Q: What surface does this nanobody cover? Its target is subunit IIA of a PTS lactose/cellobiose transporter from an unclassified Faecalibacterium.

Target: MTEEMESILCELISAAGAARSSYIGAIQAAKTGQGDPAALMAEGDKYFEQAHDFHHDLLTKEGEGESQPVTLFAVHVEDQMMCAETFRILAQEFIDLYQSRDKK

Starting nanobody: QVQLVESGGGLVQAGGSLRLSCAASGSIANVNNLGWYRQAPGKQRELVAAIDSDGFLHYADSVKGRFTISRDNAKNTVYLQMNSLKPGDTAVYYCNLIWLAGGERYKYWGQGTQVTVSS

Computed backbone of the complex, before any changes:
């Protein structure tokens, strides 16, 4: 793993983590009625787009060099992207569920 | 806006130790990444160590086992404990903070502190 790629991984994991936190926040806003679930989902989507942009940068850098070994750090970063995507999907389902209960 | 100020650099003999500090002008409790980078003359700035928002620690291979990054949220300070120093560790050391808020990304750097390791 080059040191330039390690810096991109730090950017990527930061954005993925922020996306996940925003999506979890959206669930809590829907659950408690405090805050704006749709705004928090939109904020999370901005961070998730940034994560995808850094991921594209990482893949571009890897394609310019020889193959790189899989490191524990790189695996950790990839699993945080998957977590953010999962929470994006689930958070919307939870928002819909809580909002359907409130309309009753 | 966050300001970062490094301190603790200096001249040290090979095999010695230094502890770098990075004082932030605001809270670091909820930042998304805290890092130390270094730049030797004529070389690119390189990552030395980082802490993510979940507390995962990452170290460059060249410093693993010798350097330790830590934080004290009450003091808004990030540390780099540097042991078993080698002449190749000579560089200006910068702390870095990544903050994501309101859908925006903010990246802050300190001005750096010089570390010189003599043989």
């Amino acid at each position: 793993m080059t040191e330039e790629m390690e810096s991109i991984l730090c950017e990527l994991i930061s954005a993925a983590g922020a996306a996940r936190s925003s999506y979890i926040g959206a669930i809590q806003a829907a659950k408690t009625g405090q805050g704006d679930p749709a705004a928090l989902m939109a904020e999370g989507d901005k961070y998730f787009e940034q994560a995808h942009d850094f991921h594209h940068d990482l893949l571009t850098k890897e394609g310019e060099g020889e193959s790189q070994p899989v490191t524990l750090f790189a695996v950790h970063v990839e699993d945080q992207m998957m977590c953010a995507e999962t929470f994006r999907i689930l958070a919307q389902e939870f928002i819909d569920l809580y909002q359907s209960r409130d309309k009753k | 806006q966050v300001q970062l100020v490094e301190s603790g650099g200096g001249l040290v003999q090979a095999g010695g130790s230094l502890r770098l500090s990075c004082a932030a002008s605001g809270s670091i409790a909820n930042v998304n990444n805290l890092g130390w980078y270094r730049q030797a003359p004529g070389k690119q700035r390189e990552l030395v160590a980082a802490i993510d928002s979940d507390g995962f620690l990452h170290y460059a291979d060249s410093v693993k086992g010798r350097f330790t990054i830590s934080r004290d949220n009450a003091k808004n300070t990030v540390y780099l404990q540097m042991n078993s120093l080698k002449p190749g560790d000579t560089a200006v050391y910068y702390c870095n903070l990544i903050w994501l808020a309101g859908g925006e990304r903010y990246k802050y750097w300190g001005q750096g502190t010089q570390v010189t390791v003599s043989s």

A: It covers a helical surface, with target E11, S14 and A18 in the middle, Y47 and F54 on one side, and F73 and H76 on the other. CDR3 lies toward Y47 and CDR2 toward F73. Numbering is sequential along each chain. Every structure here is computed, and every verdict on binding comes from a prediction rather than a measurement.

Q: What happens with the nanobody mutations N33→K in CDR1, F56→Y in CDR2, and L100→V and R105→Q in CDR3?

A: They are predicted to diminish binding greatly, leaving no reliable pose. Originally, F56 rests against target F73 and H76, L100 covers S14, A15, A18 and Y47, and R105 forms a salt bridge with E11. Valine is shorter and glutamine uncharged, but no single mutation can be blamed.

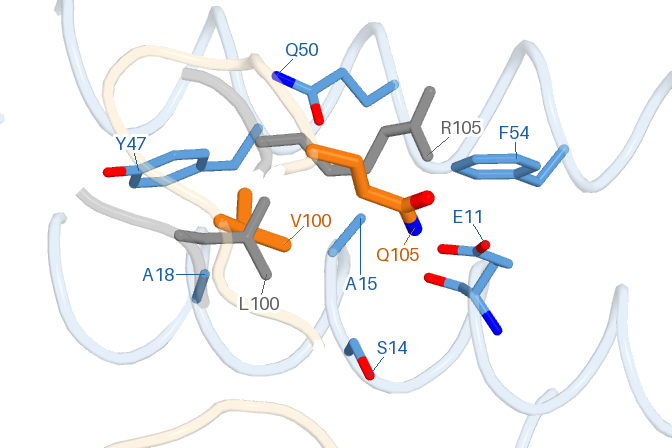
L100→V and R105→Q are overlaid on the earlier pose near target E11, S14 and Y47, with old side chains gray, new ones orange and target residues blue. Only one of the repeated predictions is pictured each time, with dashes for its possible hydrogen bonds; the text counts only contacts that most of the models share.

Q: And L100→Y alone?

A: This is predicted to boost binding, and it becomes the working design. Tyrosine touches the same four target residues as leucine, perhaps covering them more fully with its broad ring. Binder N33 also gains a hydrogen bond to target S14, though a few CDR3 contacts lapse.

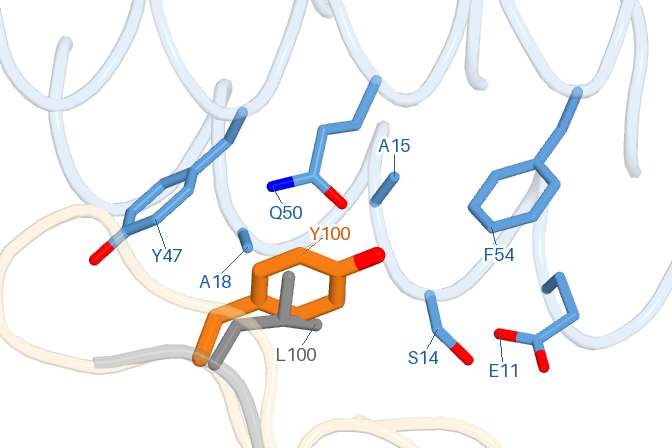
L100→Y is shown with target S14, A15, A18 and Y47.

Q: How does Y100→N compare?

A: Asparagine is predicted to diminish binding, so tyrosine stays. The smaller side chain keeps target A18 and Y47 but loses S14 and A15, probably leaving that patch underfilled.

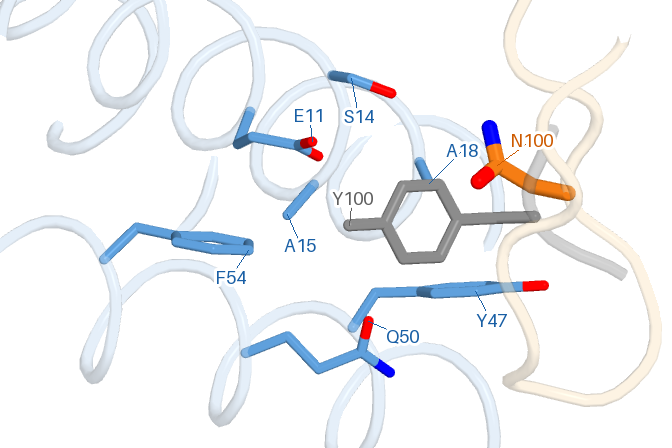
Y100→N appears beside target S14, A15, A18 and Y47.

Q: What about N32→D in CDR1?

A: It is predicted to diminish binding and is dropped. Asparagine sits against target S14, whereas aspartate only grazes S14, G17 and A18. These neutral residues offer no countercharge, which may make a carboxylate costly here.

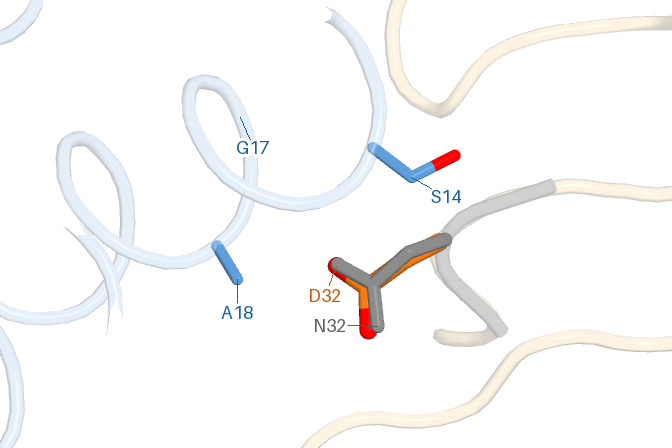
N32→D is drawn with target S14, G17 and A18.

Q: Suppose the candidate carries N33→L in CDR1 and W99→L in CDR3?

A: The pair is predicted to boost binding, and both join the working design. Position 33 trades its hydrogen bond to target S14 for contact with C10, a nonpolar partner suited to leucine. Position 99 makes no lasting target contact either way, but an indirect contribution remains possible.

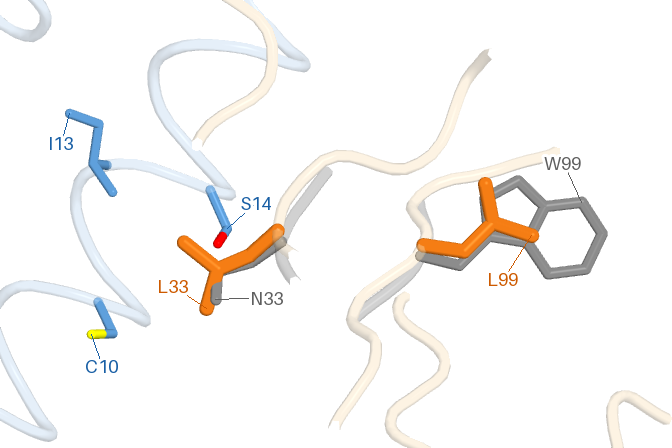
N33→L and W99→L are shown with target C10, I13 and S14.

Q: What of N32→S with H58→Y in CDR2?

A: Together they are predicted to diminish binding, and neither is kept. S32 hydrogen-bonds to the backbone of target S14, while Y58 keeps F73 and bonds to E6. However, framework E46 and L47 lose contact with target E3 and C10, respectively. Those losses may outweigh the new bonds.

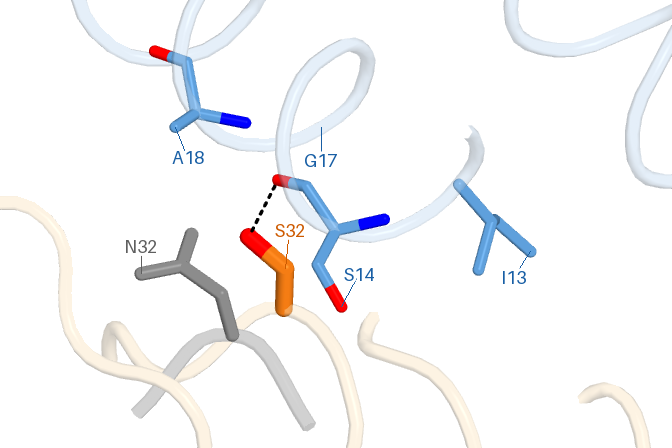
N32→S sits beside target I13, S14, G17 and A18.

Q: How do L34→A in CDR1 and A101→G in CDR3 fare?

A: They are predicted to diminish binding, so the working design stands. Position 34 has no steady target partner before or after, and 101 keeps its backbone hydrogen bond to target Y47. The contacts don't explain the decline, though glycine might loosen the loop.

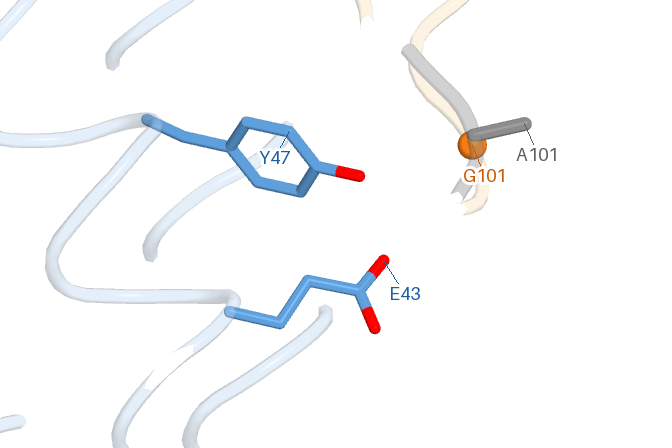
A101→G is drawn near target E43 and Y47.

Q: Take F56→Y, Y100→I, E104→I and R105→W together.

A: This candidate is predicted to diminish binding sharply. Y56 bonds to the backbone of target L72 but leaves F73, I100 loses A15 and A18, and I104 has no steady partner. W105 spreads across target E11, S14, A15 and F54 but cannot form arginine's salt bridge. Its bulk apparently fails to offset the combined losses.

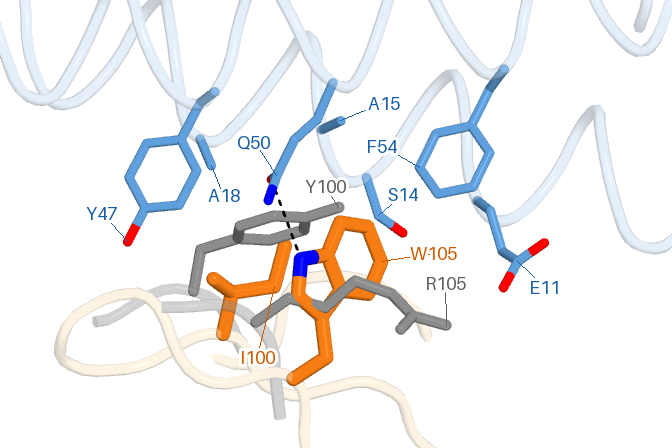
Y100→I and R105→W appear with target E11, S14, Y47 and F54.

Q: What follows from N32→L, D54→N, F56→W and I98→R, spanning all three CDRs?

A: The set is predicted to diminish binding severely, with no dependable pose. Asparagine lacks the charge behind D54's salt bridge to target R20, and larger side chains replace F56 beside H76 and I98 beside S14. Lost charge pairing and crowding are both plausible causes.

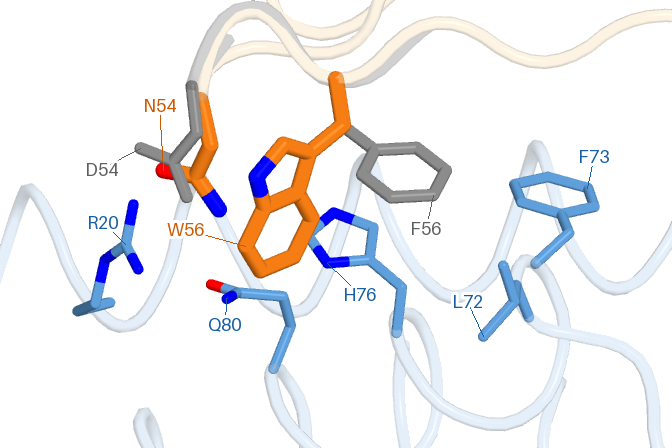
F56→W and D54→N are superimposed on the earlier pose near target R20, F73 and H76.

Q: And A50→G, D52→S, F56→Y and Y100→S?

A: These are predicted to diminish binding heavily, and the placement becomes uncertain. In the working design, CDR2's A50 brushes target C10, while D52 touches I13 and hydrogen-bonds to H76. Shrinking both along with Y100 may remove too much contact surface.

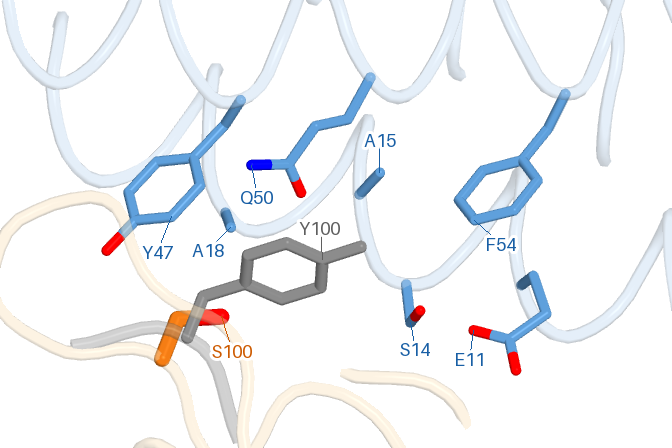
Y100→S is shown with target S14, A15, A18 and Y47.

Q: What does L33→V do alongside D54→N, F56→M and Y100→D?

A: The combination is predicted to diminish binding greatly, with no trustworthy pose to inspect. It shortens the side chain facing target C10, removes the charge paired with R20, and replaces two aromatic rings at the interface. Their separate effects are unknown.

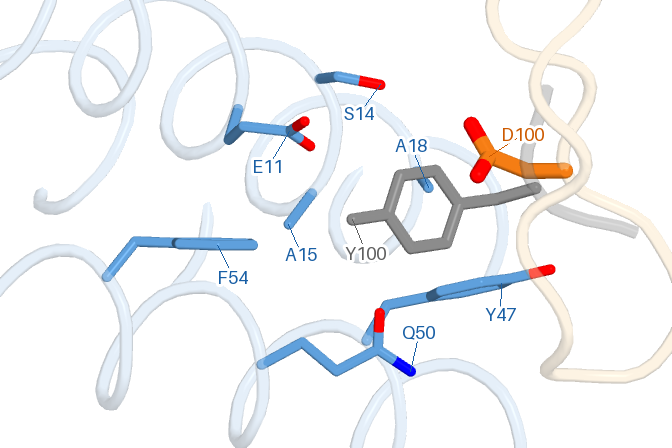
Y100→D is drawn against target S14, A15, A18 and Y47.

Q: How about F56→Y with G103→L in CDR3?

A: This pair is predicted to diminish binding and is set aside. Y56 retains target F73 and H76, and L103 adds contact with E43 and K46. Yet binder A101 and G102 lose their backbone hydrogen bonds to target Y47, suggesting that a side chain at 103 reshapes the loop.

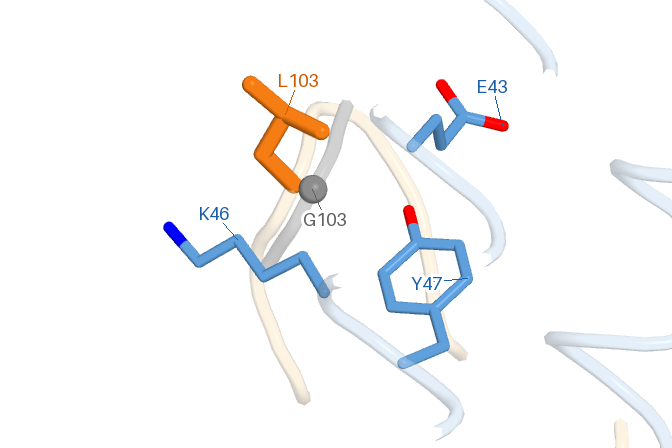
G103→L appears near target E43, K46 and Y47.

Q: What does Y100→Q do by itself?

A: Glutamine is predicted to diminish binding, so Y100 remains. Like asparagine, it touches target A18 and Y47 but gives up S14 and A15. It gains no hydrogen bond in return, which may explain the cost.

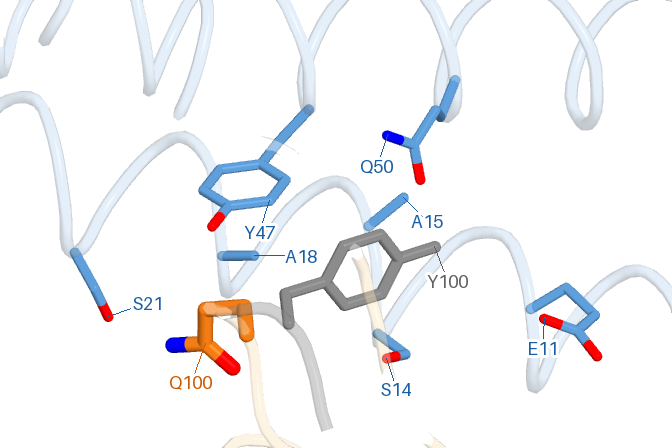
Y100→Q is shown among target S14, A15, A18, S21 and Y47.

Q: And L34→A, L57→P, H58→Y and Y100→Q together?

A: They are predicted to boost binding, and all four enter the working design. Q100 now hydrogen-bonds to target S21, S22 and the backbone of A18. Y58 touches target M1, E6 and F73 and bonds to E6. P57 only skims F73, and A34 has no steady target contact. Framework E46 also loses its like-charge encounter with target E3.

Three of these mutations appear in earlier rejected candidates, so context seems to matter. Proline might reshape CDR2 and shift the fit, but nothing isolates its role.

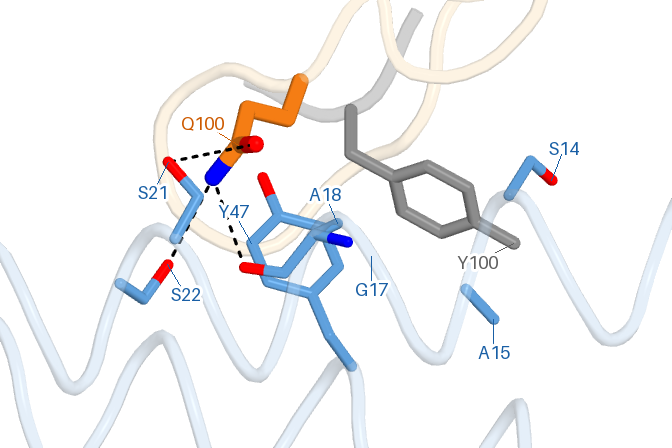
Y100→Q is drawn with target A18, S21, S22 and Y47.

Q: What about N32→S, D54→T, G103→E and E104→L?

A: This candidate is predicted to diminish binding. S32 bonds to target S14 but loses A18. T54 bonds to target H76 but surrenders the R20 salt bridge and a hydrogen bond to Q80. L104 keeps its backbone bond to target Y47, while E103 swaps backbone bonds to Y47 and Q50 for contact with E43 and K46. The lost polar links probably outweigh their replacements.

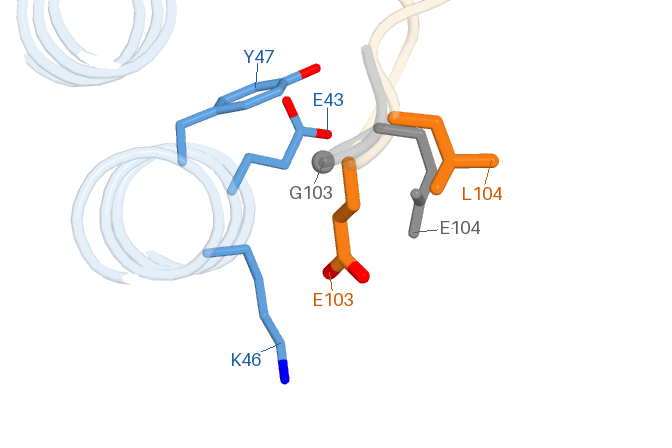
G103→E and E104→L appear beside target E43, K46 and Y47.

Q: How do F56→S, P57→W, Y58→L and R105→M compare?

A: They are predicted to diminish binding markedly and are discarded. S56 bonds to target H76 but loses L72 and F73, W57 merely brushes F73, and L58 cannot hydrogen-bond to E6. M105 still touches the target but lacks the E11 salt bridge and the bonds to S14 and Q50. Both loops likely lose grip.

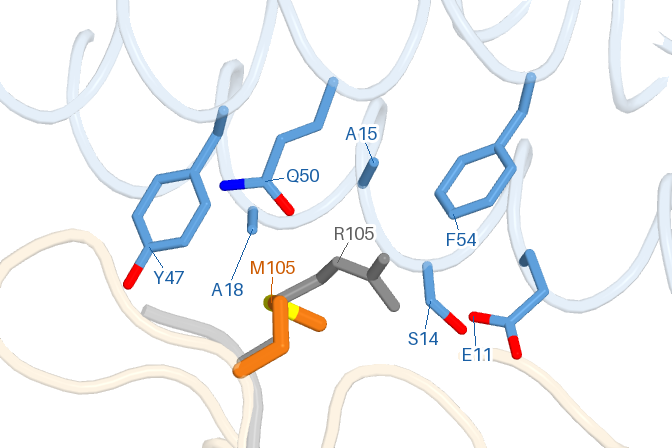
R105→M is shown with target E11, S14, Y47 and Q50.

Q: Which design comes out best?

A: It carries N33→L, L34→A, L57→P, H58→Y, W99→L and L100→Q. It is predicted to bind far better than the starting nanobody, with a confidently modelled interface.

Final sequence: QVQLVESGGGLVQAGGSLRLSCAASGSIANVNLAGWYRQAPGKQRELVAAIDSDGFPYYADSVKGRFTISRDNAKNTVYLQMNSLKPGDTAVYYCNLILQAGGERYKYWGQGTQVTVSS

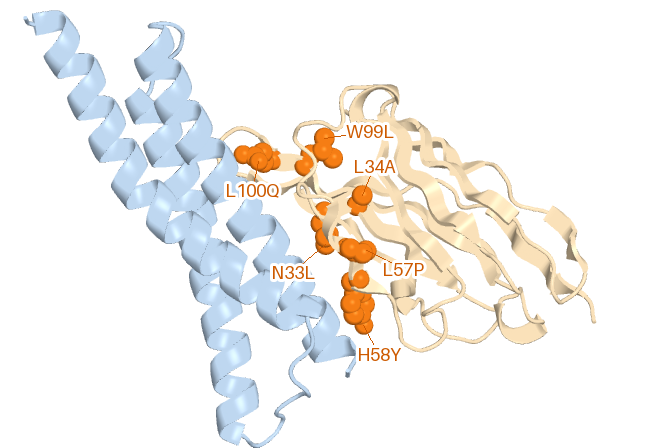
The final complex shows the target in pale blue and the binder in pale orange, with side chains that differ from the start as orange spheres.

Q: What does this target want from a binder?

A: The predictions favor opposite charges at two sites, with binder D54 facing target R20, and R105 and K107 facing E11. They favor nonpolar L33 against target C10 and I13, aromatic F56 against L72, F73 and H76, and Y58 spanning F73 and E6. Binder D52 supplies a hydrogen bond to target H76, and neutral N32 lies against S14.

Position 100 suits either a broad ring over target S14, A15, A18 and Y47 or, with the accompanying mutations, a glutamine bonding to S21 and S22. Glycine at 103 appears to help the CDR3 backbone bond to target Y47.

The predictions argue against aspartate at 32 and against a polar residue at 100 that finds no hydrogen bonds. They also discourage replacing D54, F56, G103 or R105, although those positions only ever change alongside others.